# Replacements in a minibinder against an Hpt domain-containing protein

The target is an Hpt domain-containing protein from Eubacterium.

Target sequence: MDILEGLGSIGIDLETVLQRFSNNAALLERFVLKFPKDETYDALKQAVADKDYERIEREAHTLKGTAANLGFDLLSERAAEMVEKVRRNDCADLEPVFEALSEEYGKIIAVIEGKG

Starting binder sequence: SPAERESRRIQRRILRQLRRLIRRLQREGIPALEIKAHGLQLLEKNIEKLSPRVLFYALGIIRAVVEAAEQ

Computed backbone of the complex, before any changes:
């Protein structure tokens, strides 16, 4: 399955993302293939488990930026919600937001790695 | 380790090259979209030398050039 076509099927706006990469689909695919190798999600997951709120904010802020750059807008939105909740000291609802983030992350990874 | 320190040095050098390229092209009056294209080309050339975290950070630098010009 074409990775970029698969990303479109889960709701990513491929036309907008391709435009950001000068309509160079091969280059976009190379960046996308690097995304699962970025340790930021695993670091965020560990920070949530550890209730390390400063690290949650740092890793979620990083993931927000990375996801936005690749056009993973829903993932970026979930990461932004985590950042805002930590900044507002509203940490009681962090785990449900992280669960939603993890679900979107999992969909993206499944497409990139070719897993159903 | 010495290998990890060398890798960090190489990545810092690539980031410096990217920033210098952007500043030079901005001084020359090159349009932001064209600067973006040159920046992406530099990242493509060096993609295997950059950790994923540094690669995506560098991509953010390039995107910021276009966003600043759109104001």
């Amino acid at each position: 399955m074409d990775i970029l076509e698969g990303l479109g099927s889960i709701g990513i706006d491929l036309e907008t993302v391709l435009q950001r990469f000068s309509n160079n689909a091969a280059l976009l695919e190379r960046f996308v293939l690097k995304f699962p190798k970025d340790e930021t999600y695993d670091a965020l997951k560990q920070a949530v488990a550890d209730k390390d709120y400063e690290r949650i904010e740092r890793e979620a802020h990083t993931l927000k930026g990375t996801a936005a750059n690749l056009g993973f807008d829903l993932l970026s939105e979930r990461a932004a919600e985590m950042v805002e909740k930590v900044r507002r000291n509203d940490c009681a609802d962090l785990e449900p937001v992280f669960e939603a983030l993890s679900e979107e992350y999992g969909k993206i990874i499944a497409v990139i790695e070719g897993k159903g | 380790s010495p290998a990890e320190r060398e890798s960090r040095r190489i990545q810092r050098r690539i980031l410096r090259q990217l920033r210098r390229l952007i500043r030079r092209l901005q001084r020359e009056g090159i349009p932001a979209l064209e600067i973006k294209a040159h920046g992406l080309q530099l990242l493509e050339k060096n993609i295997e030398k950059l950790s994923p975290r540094v690669l995506f950070y560098a991509l953010g630098i390039i995107r910021a050039v276009v966003e600043a010009a759109e104001q």

All structures and outcomes here are computed predictions, and none has been checked by experiment.

Variant 1. L50D ranks about the same as the starting design, which remains the parent. Binder L50 lies in a loop and only grazes target K34, as does the aspartate. The new negative charge forms no salt bridge with that lysine.

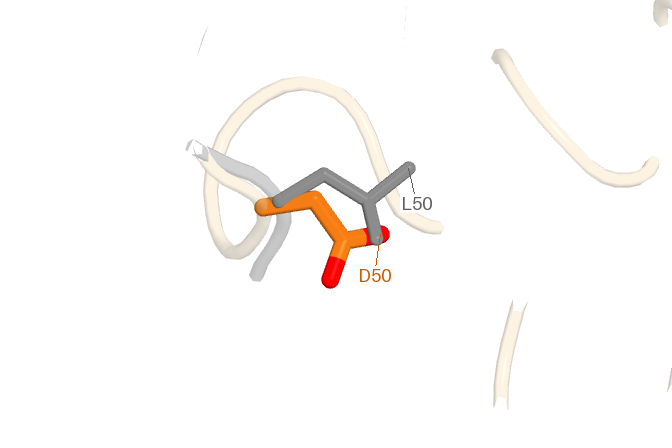
L50D, with the old side chain gray and the new one orange; target residues, blue in close-ups, are too distant to appear here. Each close-up shows one of several predicted models, with close polar atoms joined by dashes; some don't hold up in repeat predictions, and the text doesn't count them.

Variant 2. I47M increases predicted affinity and becomes the parent. On binder helix 2, isoleucine rests against target R30 and F31, and methionine keeps these contacts while also reaching K34. Its longer, flexible side chain probably fits better across the aromatic ring and the hydrocarbon stems of the basic residues.

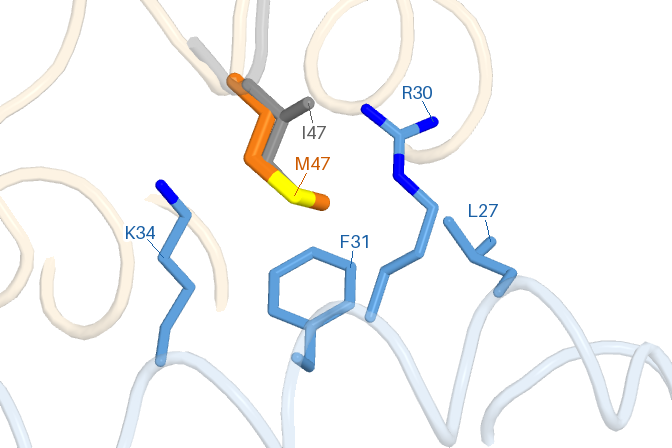
I47M with target L27, R30, F31 and K34.

Variant 3. M47V is predicted to bind worse, so M47 stays. Valine still meets target R30 and F31, but a backbone hydrogen bond takes the place of packing against K34. Binder E48 also loses its salt bridge to target K34, and binder R63 its hydrogen bond to the backbone of target A68. Valine appears too short to cover this patch.

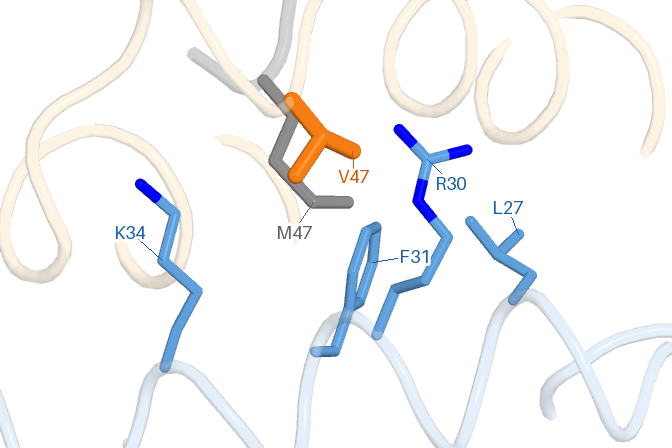
M47V beside target L27, R30, F31 and K34.

Variant 4. With L59V, predicted affinity decreases. Leucine on binder helix 3 lies against target F21, F31 and N69, whereas valine no longer reaches F21. The smaller side chain likely leaves some of this aromatic surface uncovered, and the parent keeps leucine.

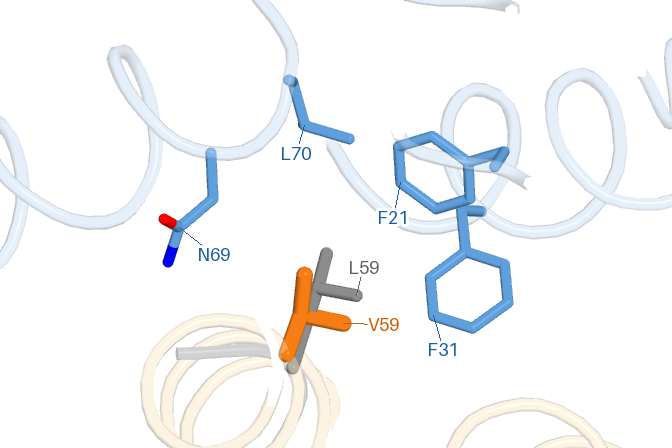
L59V with target F21, F31, N69 and L70.

Variant 5. F56A ranks far worse and is dropped. From binder helix 3, the phenylalanine ring nestles among target F31, K34, F35, D38, T66 and L70. Alanine retains only the T66 contact and the backbone hydrogen bond to target N69. Binder M47, L50 and P52 gain interactions with target K34, but these apparently cannot make up for emptying a largely hydrophobic pocket.

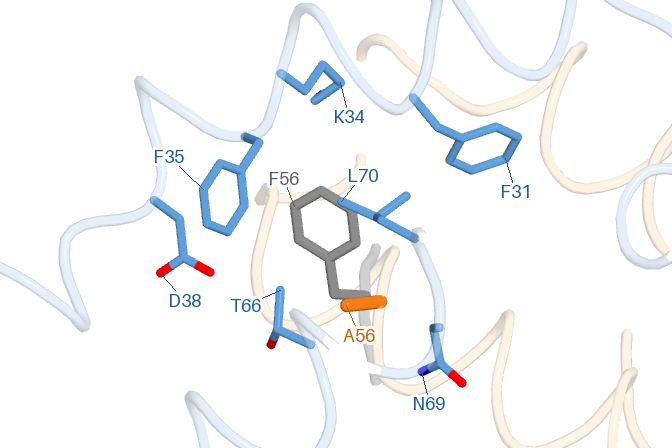
F56A among target F31, K34, F35, D38, T66, N69 and L70.

Variant 6. L55M lowers predicted affinity, and leucine is retained. Both residues contact target F31 and K34 from binder helix 3, but in the variant binder M47 loses its packing against K34, and binder R63 its hydrogen bond to the target A68 backbone. Methionine may disturb the fit of its neighbors, although its own contacts do not explain the decline.

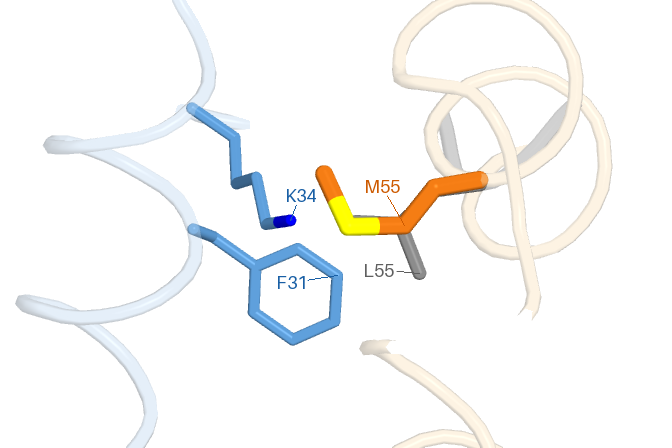
L55M against target F31 and K34.

Variant 7. M47Q ranks worse than the parent and is set aside. Glutamine touches target F31 and K34 but gives up R30, and binder L43 loses contact with target F31. Since glutamine is about as long as methionine, the result suggests that this position needs nonpolar character as well as reach.

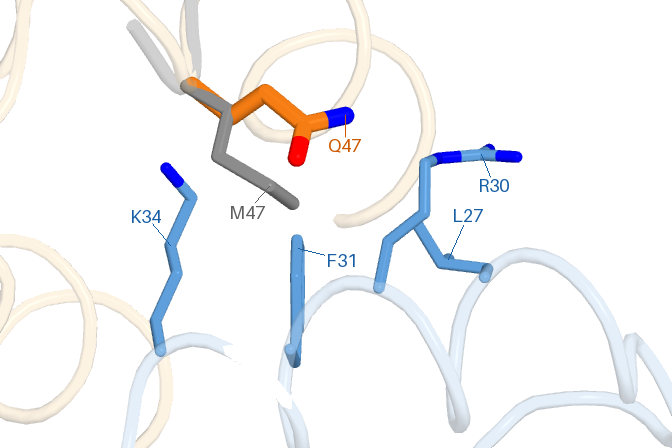
M47Q with target L27, R30, F31 and K34.

Variant 8. G60Q leaves predicted affinity essentially unchanged, and the parent keeps glycine. This position on binder helix 3 goes from scarcely meeting target N69 to forming a hydrogen bond with it. Meanwhile, binder K36 and R63 lose their hydrogen bonds to the target backbone at Q19 and A68, respectively. The gain and losses may offset each other.

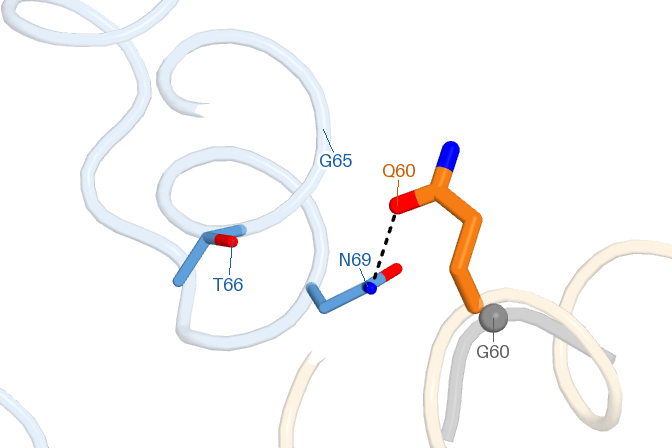
G60Q near target G65, T66 and N69.

Variant 9. E44G is predicted to bind far worse and is not kept. In the parent, this glutamate on binder helix 2 leans on target L27 and forms a salt bridge with R30. The variant cannot be placed reliably on the target, so its contacts are unknown. Glycine removes the side chain behind those interactions and tends to destabilize helices, and either effect could contribute.

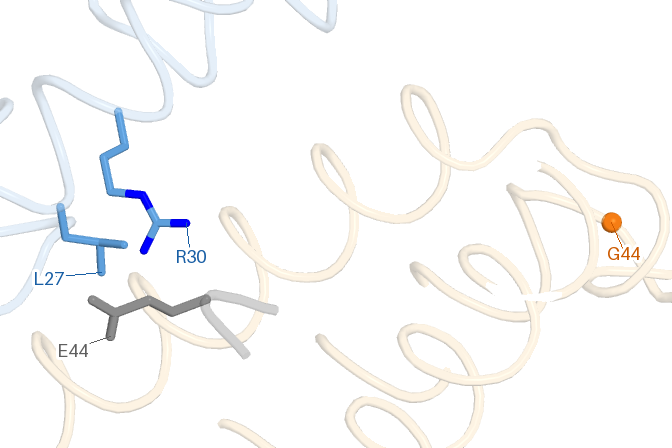
E44G overlaid on the parent's pose, with target L27 and R30.

Variant 10. F56V sharply decreases predicted affinity, so F56 stays. Valine touches target T66 and N69 but loses the ring's contacts with F31, K34, F35, D38 and L70. As with alanine, new interactions form elsewhere without rescuing the design. Being hydrophobic seems insufficient here without the size or flat shape of the ring.

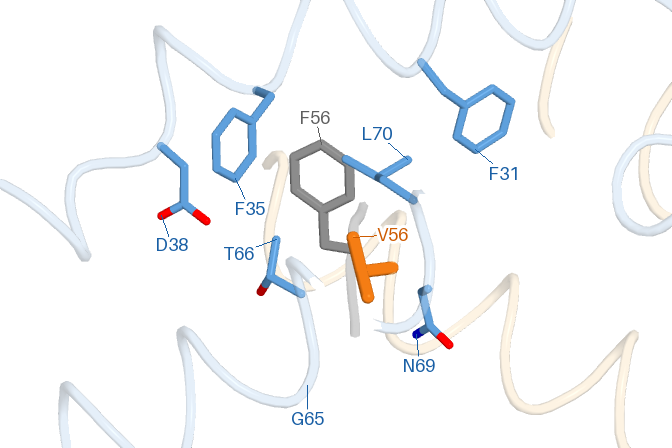
F56V among target F31, F35, D38, G65, T66, N69 and L70.

Variant 11. M47F ranks roughly level with the parent, which keeps methionine. Phenylalanine preserves the contacts with target R30, F31 and K34 and adds L27. However, the salt bridges from binder E44 to target R30 and from binder E48 to target K34 disappear, as does the hydrogen bond from binder R63 to target A68. A large nonpolar residue again seems to suit the site, with the extra packing perhaps balancing the polar losses.

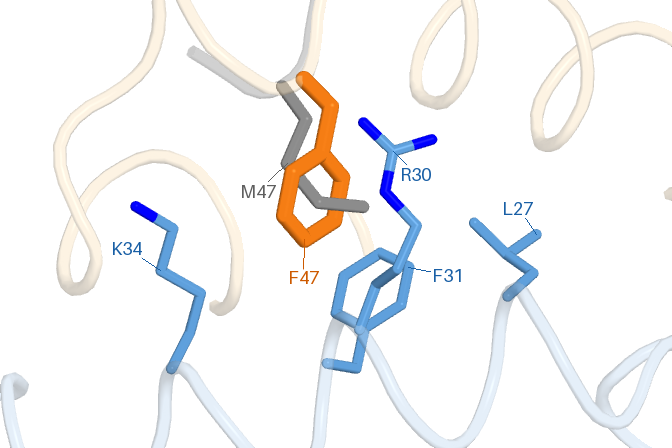
M47F beside target L27, R30, F31 and K34.

Variant 12. L59F is predicted to bind better and joins M47 in the new parent. Phenylalanine has the same target partners as leucine: F21, F31 and N69. Elsewhere, binder R63 moves against target R20 and loses its contacts with A68, while binder L43 loses target F31. Taken with the decline for valine, the result suggests that a larger side chain fills the space beside the target's aromatic rings more completely.

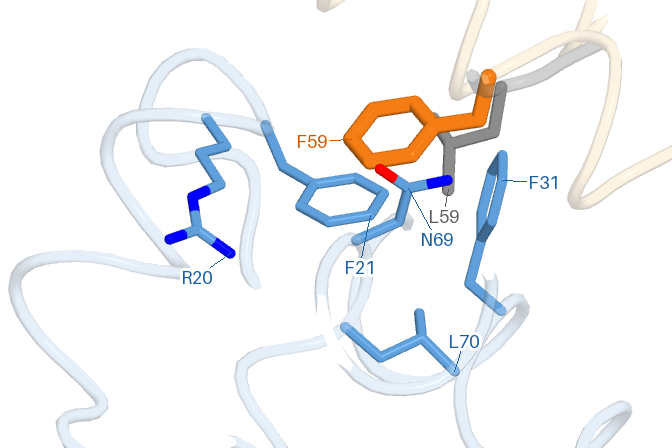
L59F with target R20, F21, F31, N69 and L70.

Variant 13. I61L makes no appreciable difference to the ranking and is not carried forward. Neither side chain at this position on binder helix 3 maintains contact with the target, which is consistent with a neutral exchange of similar residues.

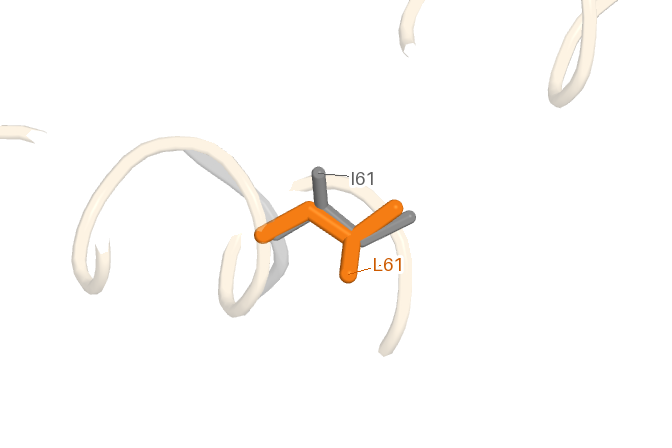
I61L, with no target residue near enough to be shown.

Variant 14. With K36Q, predicted affinity increases, and this variant becomes the parent. Lysine on binder helix 2 lies against target R20 and donates a hydrogen bond to the Q19 backbone. Glutamine keeps these interactions and adds hydrogen bonds to the target R20 backbone and to S22. Binder L43 also regains target F31, while binder R63 loses its hydrogen bond to target N69. The neutral amide probably helps because it can both donate and accept hydrogen bonds, and it removes a positive charge beside the target arginine.

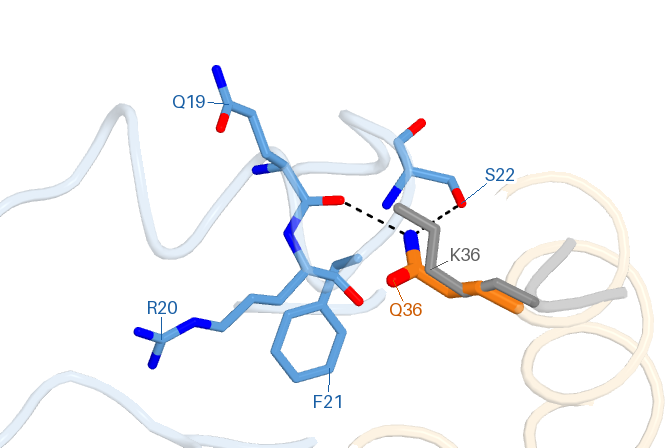
K36Q with target Q19, R20, F21 and S22.

Variant 15. R53Y is predicted to bind about as well as the parent, which is retained. Arginine on binder helix 3 makes a hydrogen bond to target T40 and a salt bridge with target E59. Tyrosine gives these up and rests against target T62. Either that contact compensates, or the polar interactions contribute little.

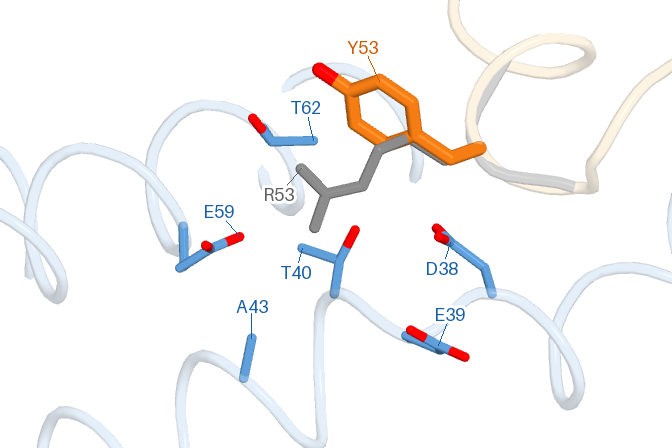
R53Y near target D38, E39, T40, A43, E59 and T62.

Variant 16. R53K ranks about the same, and arginine stays. Lysine preserves the charge but only brushes target D38, E39, T40 and E59, without the hydrogen bond or salt bridge. With no firm contact in their place, this suggests that the arginine's interactions add little, perhaps because water competes for them.

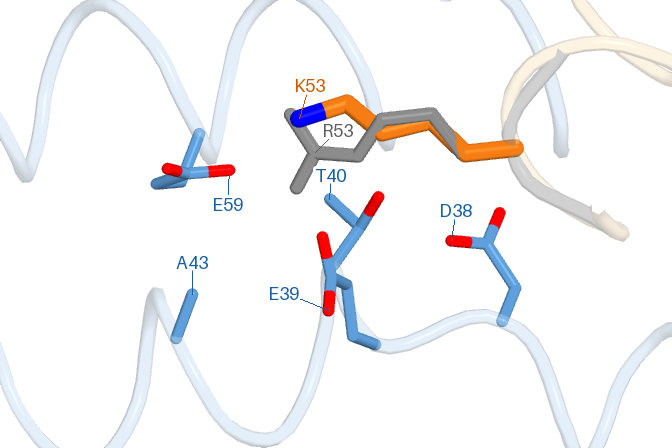
R53K near target D38, E39, T40, A43 and E59.

The best design overall is variant 14, which carries K36Q, I47M and L59F. It ranks far better than the starting design, and its interface is predicted with confidence.

Final binder sequence: SPAERESRRIQRRILRQLRRLIRRLQREGIPALEIQAHGLQLLEKNMEKLSPRVLFYAFGIIRAVVEAAEQ

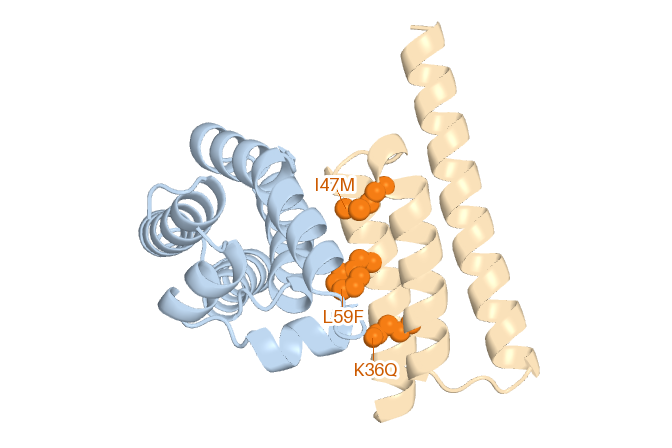
The final complex, with the target pale blue, the binder pale orange and the side chains from K36Q, I47M and L59F as orange spheres.

For this target, the predictions favor a binder that covers the hydrophobic surface around target F21, F31, F35 and L70 with large nonpolar side chains. Binder F56 appears to be the anchor, and alanine or valine there is very costly. At binder position 59, phenylalanine ranks above leucine, and leucine above valine. Position 47 favors methionine or phenylalanine, which span target R30, F31 and K34, over shorter branched residues or polar glutamine. Position 55 prefers leucine to methionine. Binder L40, L43 and P52 also lie against the target, but no variant tests them.

Among the binder's polar positions, the predictions favor glutamine over lysine at 36, facing target Q19, R20 and S22, and retaining glutamate at 44, beside target L27 and R30. Binder E48 also pairs with target R30 and K34, though its contribution is not isolated. The replacements tried at binder positions 50, 53, 60 and 61 change little. The main things to avoid are shrinking the binder's hydrophobic residues at 47, 56 and 59, making position 47 polar, and placing glycine at 44.